# A nanobody against the quinol monooxygenase YgiN

The surface we are looking at belongs to YgiN, a bacterial quinol monooxygenase. Our binder, a nanobody of 113 residues, covers a helical stretch, part of a neighbouring strand and the short loop leading into that strand.

Here is the target: MIKVIAKSFPKEGKVENILELSKELVKETLKENGCIKYEMYQDIKDPNVLIMIEEWETIEDLNSHMASEHFKRIVPKIGEYREKDSEISVCKKLI

And here is the starting nanobody: DVQLVESGGGLVQPGGSLRLSCAASESLSGISAMAWYRQGPGEQRELVAVIFKSGIANYADSVKGRFTISRDNAKNMVYLLMSNLRPEDTAVYYCNRVGYNPWGQGTQVTVSS

This is the structural model for those sequences.
Amino acid sequence: MIKVIAKSFPKEGKVENILELSKELVKETLKENGCIKYEMYQDIKDPNVLIMIEEWETIEDLNSHMASEHFKRIVPKIGEYREKDSEISVCKKLI
Amino acid sequence: DVQLVESGGGLVQPGGSLRLSCAASESLSGISAMAWYRQGPGEQRELVAVIFKSGIANYADSVKGRFTISRDNAKNMVYLLMSNLRPEDTAVYYCNRVGYNPWGQGTQVTVSS
């Protein structure tokens, strides 16, 4: 099982733009084989910090996600609303 | 916008090796993930290897143990070292900043006896 934590930094006033695009991204991603969890959260203290929490059965499932049609179509559009690249941690479960 | 130029493709016999290069127009230091994808004739573009800012790399099962992705931030280069090439590795190979446009033109790798 692979955990991904992706922290995103929206441009000023662009959180809703990212959320709208993310609705379709989440819907399509949850249909993928090996997707266990794909959920977006907002930092309680900083509403301009968004966090995607992902769980994948295997590294191959994560690799397939990054090659998927919906990823290649939607994620670049989300990127136009980000101030800088997301901070991404790819983790294995230890406890 | 980060411009990407792939090079190093060519015709090679099965069992051979090639090193693909990807030149980026901007510093790699702020880029979370760089990847090589490939697209064979009549196929969908698939992820071959990804390297994250942390230096961790992931590979498709079909190339694991044969291919190595690396990044040289000082030269703004991403590499794909391909060993023990097989006919099924024949494709156009693309370097990409994962989750962004634009894509480069790609570089053709042909593995044929």

Nothing here comes from the bench: all structures and effects on binding are computed. Numbering is sequential along each chain and follows no antibody scheme. Each variant is made from the best design so far, which I call the template, and compared with it. Edited residues are always the binder's.

## Around the target's Asp85 loop

We begin with threonine in place of Ser32, leucine in place of Val50 and phenylalanine in place of Tyr100. Ser32 hydrogen-bonds to target Asp85 through its backbone, and to the backbone of target Ser86 through its hydroxyl. Val50 grazes target Asn63 and Met66, while Tyr100 hydrogen-bonds to target Arg82 and Asp85. With these edits, the binder is predicted to bind far more loosely. No reliable pose emerges. Losing the tyrosine hydroxyl may matter, but we cannot separate the three edits.

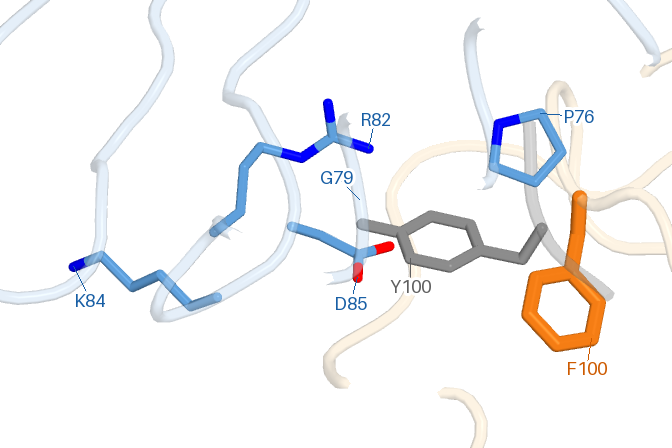
Phenylalanine (new, orange) in place of Tyr100 (old, gray), laid onto the template's pose near target Arg82 and Asp85 (blue). Here and below, any dashes link polar atoms that lie close in one sampled model; the text goes by what most predictions agree on, which may be fewer bonds.

Next come alanine in place of Ser29, leucine in place of Ala33 and leucine in place of Lys53. None of the old residues touches the target consistently. We'd expect binding to be much weaker than the template's. The binder's placement becomes uncertain, and the contacts don't explain why.

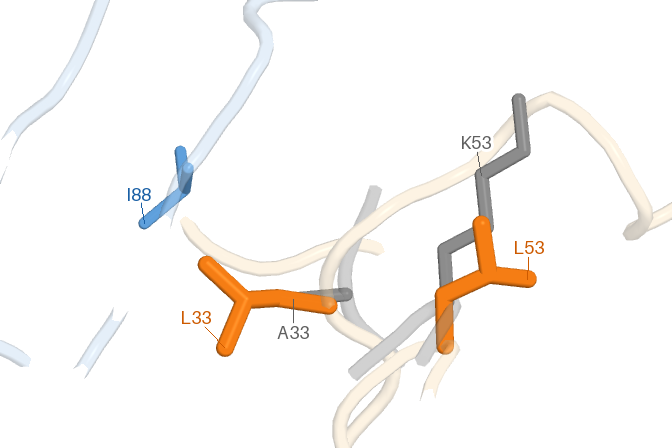
Leucines in place of Ala33 and Lys53, with target Ile88.

Now take tyrosines in place of Ile31 and Ser32, and tryptophan in place of Gly99. Ile31 brushes target Asp85, Ser32 bonds to that same loop, and Gly99 lightly touches target Phe71, Val75, Pro76 and Arg82. When we examine binding, the predicted result is a large loss. There is no dependable pose, perhaps because the fit is too close for three added aromatic side chains.

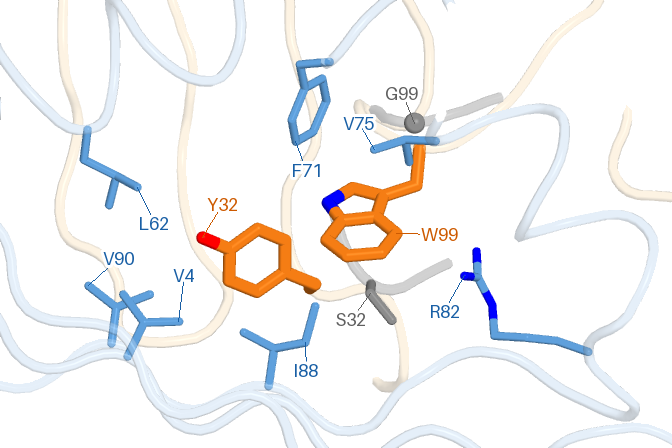
Tyrosine in place of Ser32 and tryptophan in place of Gly99, with target Phe71, Val75, Arg82 and Ile88.

Within the binder's CDR3 loop, we have aspartate in place of Arg97, phenylalanine in place of Gly99 and tryptophan in place of Tyr100. Arg97 forms a salt bridge with target Asp85, Tyr100 bonds to the same residue, and Gly99 skims the helical surface. Modelled binding after these edits is far worse than the template's. The complex has no clear arrangement. Reversing the charge could turn attraction to Asp85 into repulsion, and the rings may add crowding.

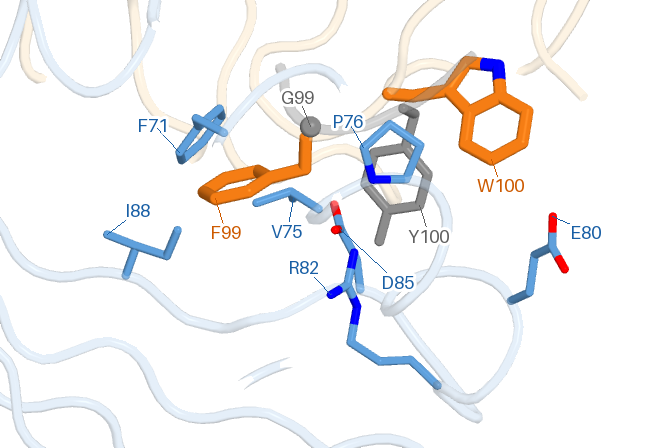
Tryptophan in place of Tyr100 and phenylalanine in place of Gly99, with target Phe71, Pro76, Arg82 and Asp85.

## The strand and the helical face

Consider asparagine in place of Ser32, leucine in place of Phe52 and phenylalanine in place of Asn58. Ser32 holds the target's loop, Phe52 rests on the target's strand at Ile88 and Val90, and Asn58 lies against target Ile59. This variant is expected to bind much more weakly than the template. Without a trustworthy pose, poorer coverage of the strand by leucine is just one possible cause.

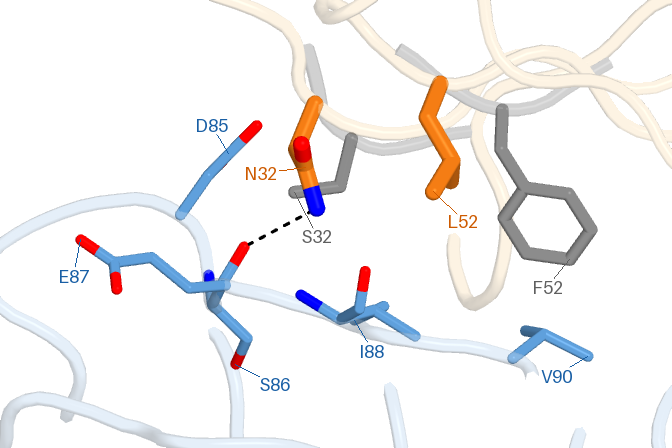
Asparagine in place of Ser32 and leucine in place of Phe52, with target Asp85, Ile88 and Val90.

Another variant has threonine in place of Ile31, methionine in place of Ser32 and phenylalanine in place of Val98. The first two sit at target Asp85, and Val98 nestles against target Met66 and Phe71. Once the edits are in, the predicted grip is far looser. No convincing pose remains, and either methionine or phenylalanine might overfill its site.

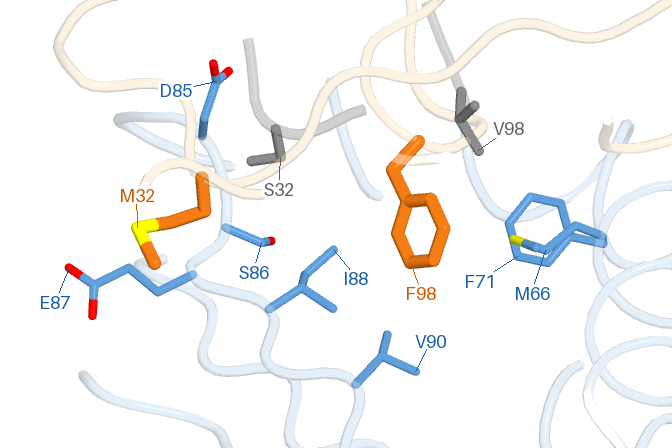
Methionine in place of Ser32 and phenylalanine in place of Val98, with target Met66, Phe71 and Asp85.

Here is a single edit, isoleucine in place of Gly99, the residue that skims target Phe71, Val75, Pro76 and Arg82. Binding is expected to be much weaker than the template's. The binder can no longer be placed reliably. Despite the hydrophobic neighbours, there may be no room for a branched side chain, or CDR3 may need a backbone shape that glycine adopts easily.

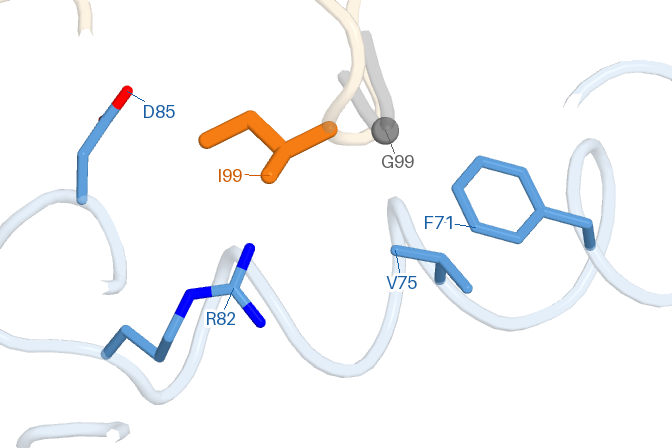
Isoleucine in place of Gly99, laid onto the template's pose near target Phe71, Val75, Arg82 and Asp85.

## The binder's CDR1 and CDR2 loops

We move to serine in place of Gly30, asparagine in place of Ser32 and arginine in place of Tyr59. Gly30 grazes target Asp85, Ser32 bonds to target Asp85 and Ser86, and the backbone of Tyr59 bonds to target Asn63. The computed result for binding is a large loss against the template.

The new Ser30 still grazes Asp85, and Arg59 only brushes target Glu60 and Asn63. Asn32 keeps the backbone bond and leans on target Asp85 and Ile88, but the bond to Ser86 is gone, which plausibly contributes.

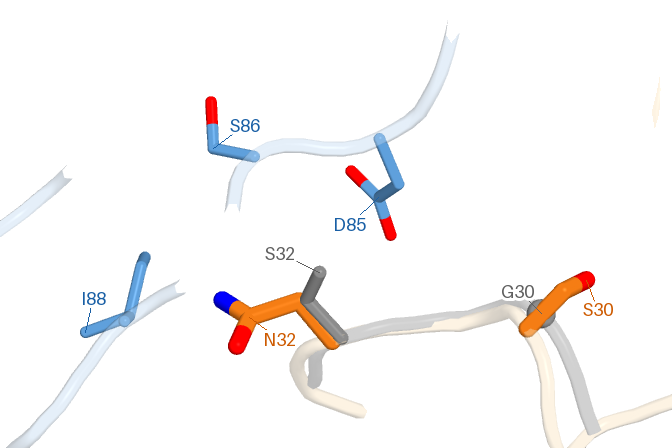
Asparagine in place of Ser32 and serine in place of Gly30, with target Asp85, Ser86 and Ile88.

In CDR2, take leucine in place of Lys53, asparagine in place of Ser54 and threonine in place of Ile56, all positions without lasting target contact. Predicted binding is worse than the template's. The new residues make no lasting contact either, so the interface offers no direct explanation.

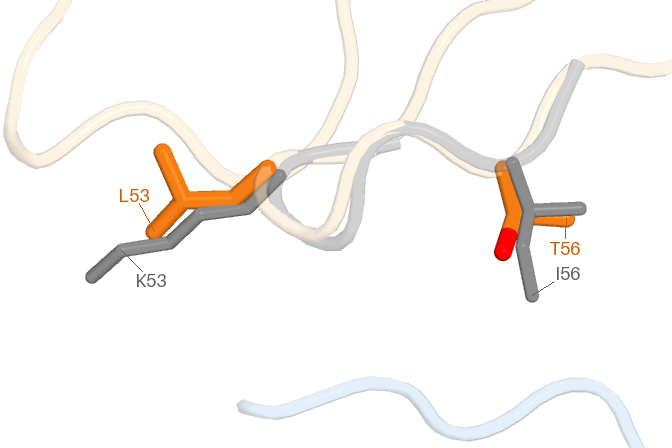
Threonine in place of Ile56 and leucine in place of Lys53, with no target residue near enough to draw.

Now we have only leucine in place of Ser32, the partner of target Asp85 and Ser86. This variant is predicted to show far weaker binding than the template. It has no dependable pose. Leucine is larger and lacks a hydroxyl, so I infer that this site suits a small side chain able to bond to the target's backbone.

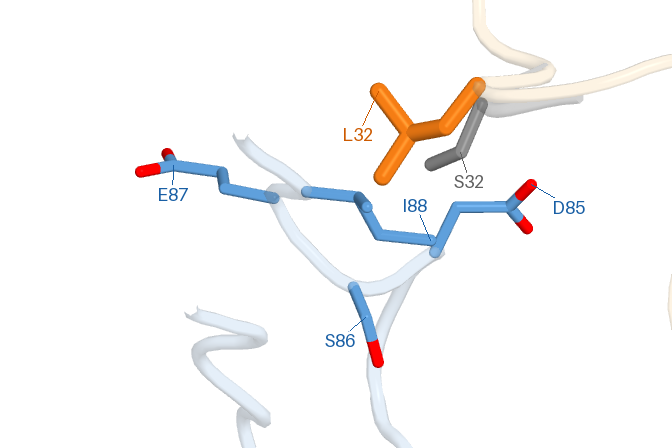
Leucine in place of Ser32, laid onto the template's pose near target Asp85, Ser86 and Ile88.

Then come asparagine in place of Gly30, aspartate in place of Ser32 and serine in place of Arg97. The old residues meet target Asp85 through a light touch, a backbone bond and a salt bridge, respectively. So edited, the binder is expected to hold on far more loosely. Its position is unresolved, but removing a positive charge and adding a negative one beside Asp85 probably both hurt.

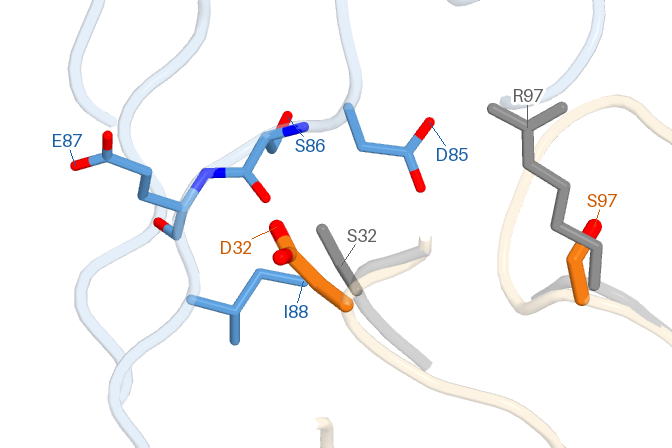
Aspartate in place of Ser32 and serine in place of Arg97, laid onto the template's pose near target Asp85 and Ser86.

## Where CDR3 meets target Pro76 and Asp85

The next edit is glycine in place of Asn101, which rests against target Pro76. We'd expect binding to be much weaker than the template's. No reliable pose is found. Glycine removes the side chain that meets the proline, and it may also make CDR3 too flexible.

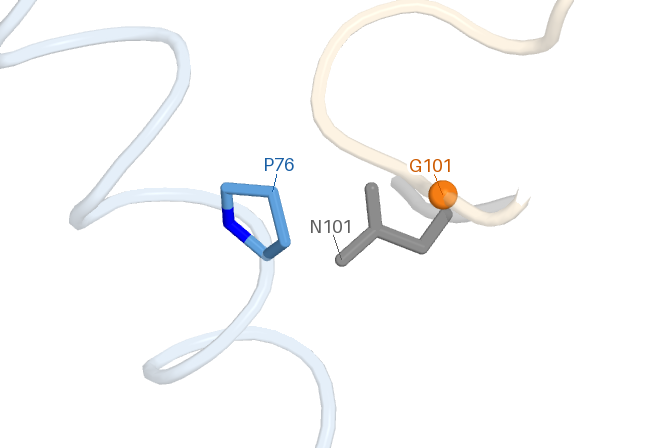
Glycine in place of Asn101, with target Pro76.

Consider alanine in place of Ile31, glycine in place of Tyr59 and histidine in place of Tyr100. Ile31 brushes target Asp85, the Tyr59 backbone bonds to target Asn63, and Tyr100 bonds to target Arg82 and Asp85 while also lying against the latter. The predicted result for binding is a large gain, and all three edits enter the template.

Ala31 still brushes Asp85, Gly59 only grazes target Glu60 and Asn63, and His100 keeps just the hydrogen bond to Asp85. New contacts appear elsewhere: binder Val50 and Phe52 now press on target Met66, and binder Asn58 hydrogen-bonds to target Asn63. Smaller side chains may let the nanobody settle against the helical face, though no single edit can take the credit.

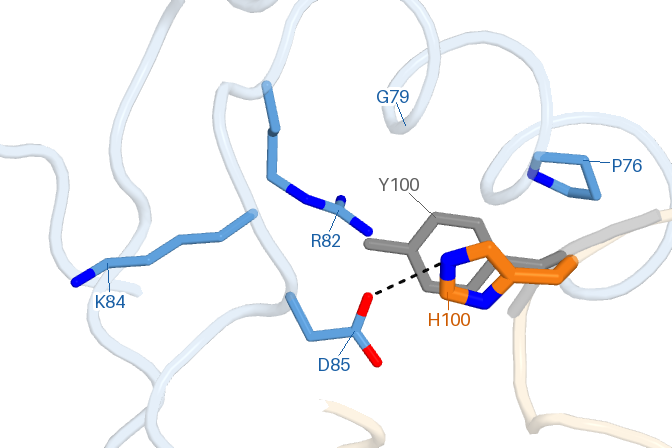
Histidine in place of Tyr100, with target Pro76, Arg82 and Asp85.

## Around target Met66, Ile88 and Val90

On this template we try tyrosine in place of Phe52, whose ring touches target Met66, Ile88 and Val90. Predicted binding after the edit is better than the template's, so Tyr52 is carried forward. The ring stays on Ile88 and Val90 but gives up Met66. Its hydroxyl may suit a partly exposed site, but no new hydrogen bond to the target explains the gain.

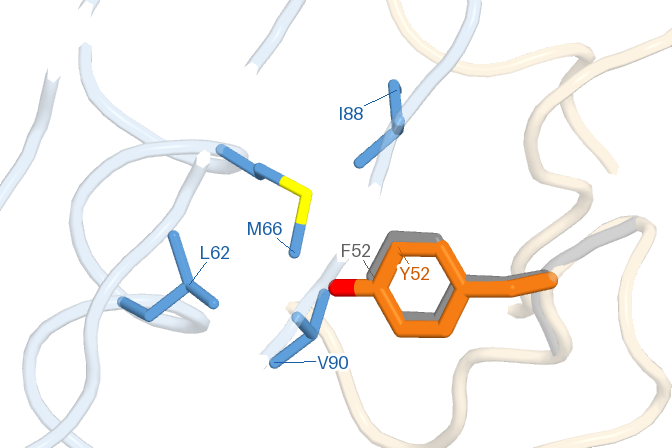
Tyrosine in place of Phe52, with target Leu62, Met66, Ile88 and Val90.

Next are phenylalanine in place of Ser32, leucine in place of Val50 and asparagine in place of Arg97. Ser32 now touches target Ile88 as well as the loop, Val50 meets target Met66, and Arg97 pairs with target Asp85. This variant is predicted to bind far more weakly. Its pose is uncertain, and both added bulk and the missing positive charge are plausible causes.

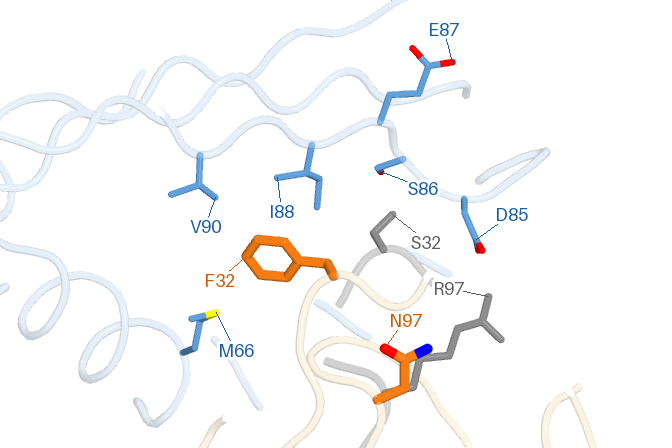
Phenylalanine in place of Ser32 and asparagine in place of Arg97, with target Met66, Asp85 and Ile88.

Take valine in place of Ala31, asparagine in place of Tyr52 and methionine in place of Arg97. Ala31 grazes target Asp85, Tyr52 covers target Ile88 and Val90, and Arg97 supplies the salt bridge. With these edits, modelled binding is far looser. We get no clear pose, but methionine cannot form a salt bridge, and asparagine is probably a poor cover for hydrophobic side chains.

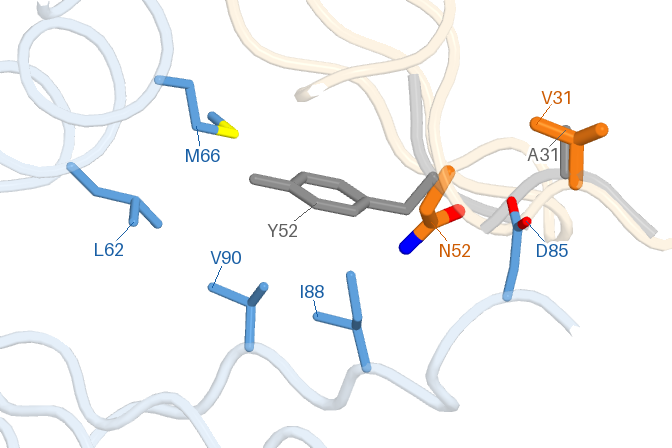
Asparagine in place of Tyr52 and valine in place of Ala31, laid onto the template's pose near target Asp85, Ile88 and Val90.

Now we have phenylalanine in place of Ala31, histidine in place of Asn58 and leucine in place of Val98. Ala31 sits by target Asp85, Asn58 touches target Ile59 and bonds to Asn63, and Val98 meets target Met66 and Phe71. Here binding is expected to be much weaker than the template's. The binder finds no convincing position, perhaps because three larger side chains hold the surfaces apart.

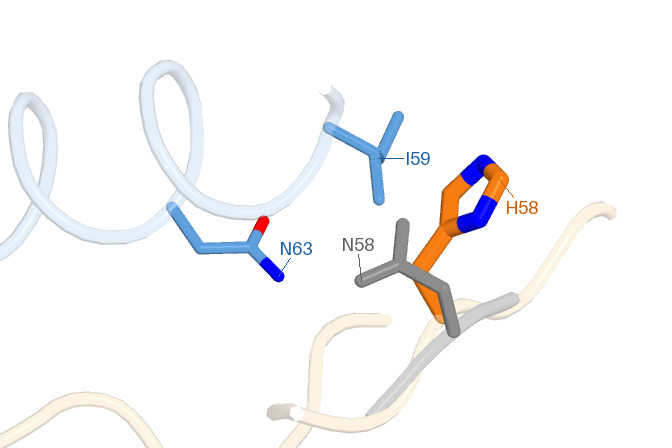
Histidine in place of Asn58, laid onto the template's pose near target Ile59 and Asn63.

Consider alanine in place of Ser32, phenylalanine in place of Tyr52 and glycine in place of Asn101. On the target, Ser32 meets the loop and Ile88, Tyr52 the strand, and Asn101 Pro76. The computed result for binding is a large loss.

Ala32 keeps the backbone bond to Asp85 and the contact with Ile88, but loses the bond to target Ser86, and Gly101 hardly reaches Pro76. Phe52 regains target Met66, and the backbone of binder Arg45 gains a bond to target Lys72, apparently without compensating. That fits the single edits, where Phe52 and Gly101 are each the poorer choice.

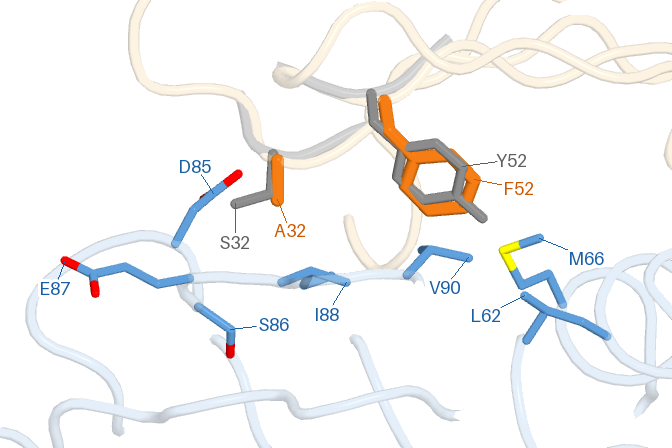
Phenylalanine in place of Tyr52 and alanine in place of Ser32, with target Met66, Asp85, Ser86 and Ile88.

## The interface as a whole

The best design has alanine in place of Ile31, tyrosine in place of Phe52, glycine in place of Tyr59 and histidine in place of Tyr100. It is predicted to bind far better than the starting nanobody, and its interface is modelled with confidence.

Here is its sequence: DVQLVESGGGLVQPGGSLRLSCAASESLSGASAMAWYRQGPGEQRELVAVIYKSGIANGADSVKGRFTISRDNAKNMVYLLMSNLRPEDTAVYYCNRVGHNPWGQGTQVTVSS

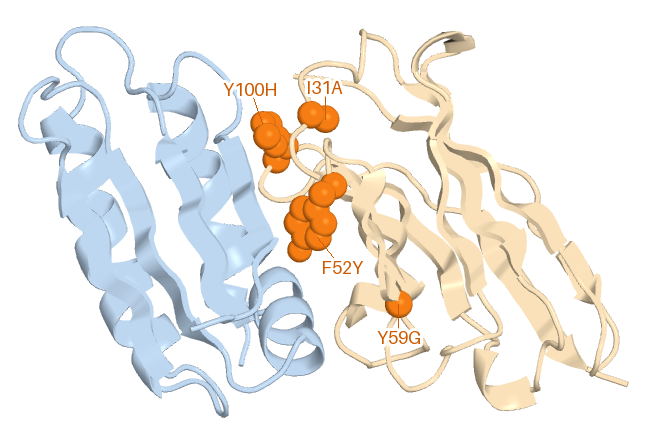
The whole final complex, with the target pale blue, the binder pale orange and side chains that differ from the start as orange spheres.

So what does this target want? At its Asp85 loop, the predictions favor a binder with a small, hydrogen-bonding Ser32, a positive Arg97 and a hydrogen-bonding His100. Over its hydrophobic Met66, Phe71, Ile88 and Val90, they favor the binder's compact Val50 and Val98 and an aromatic ring at 52, preferably tyrosine. Binder Asn58 offers an amide to target Asn63, and binder Asn101 a side chain to rest on target Pro76. The binder's framework residues Tyr37, Leu47, Asp61 and Trp103 complete the interface, with no alternatives tested.

The predictions argue most directly against leucine at binder position 32, isoleucine at 99 and glycine at 101, since each is tested alone. From combined edits, and so less certainly, they favor keeping the salt bridge, avoiding negative charge beside target Asp85, and choosing smaller side chains together at binder positions 31, 59 and 100.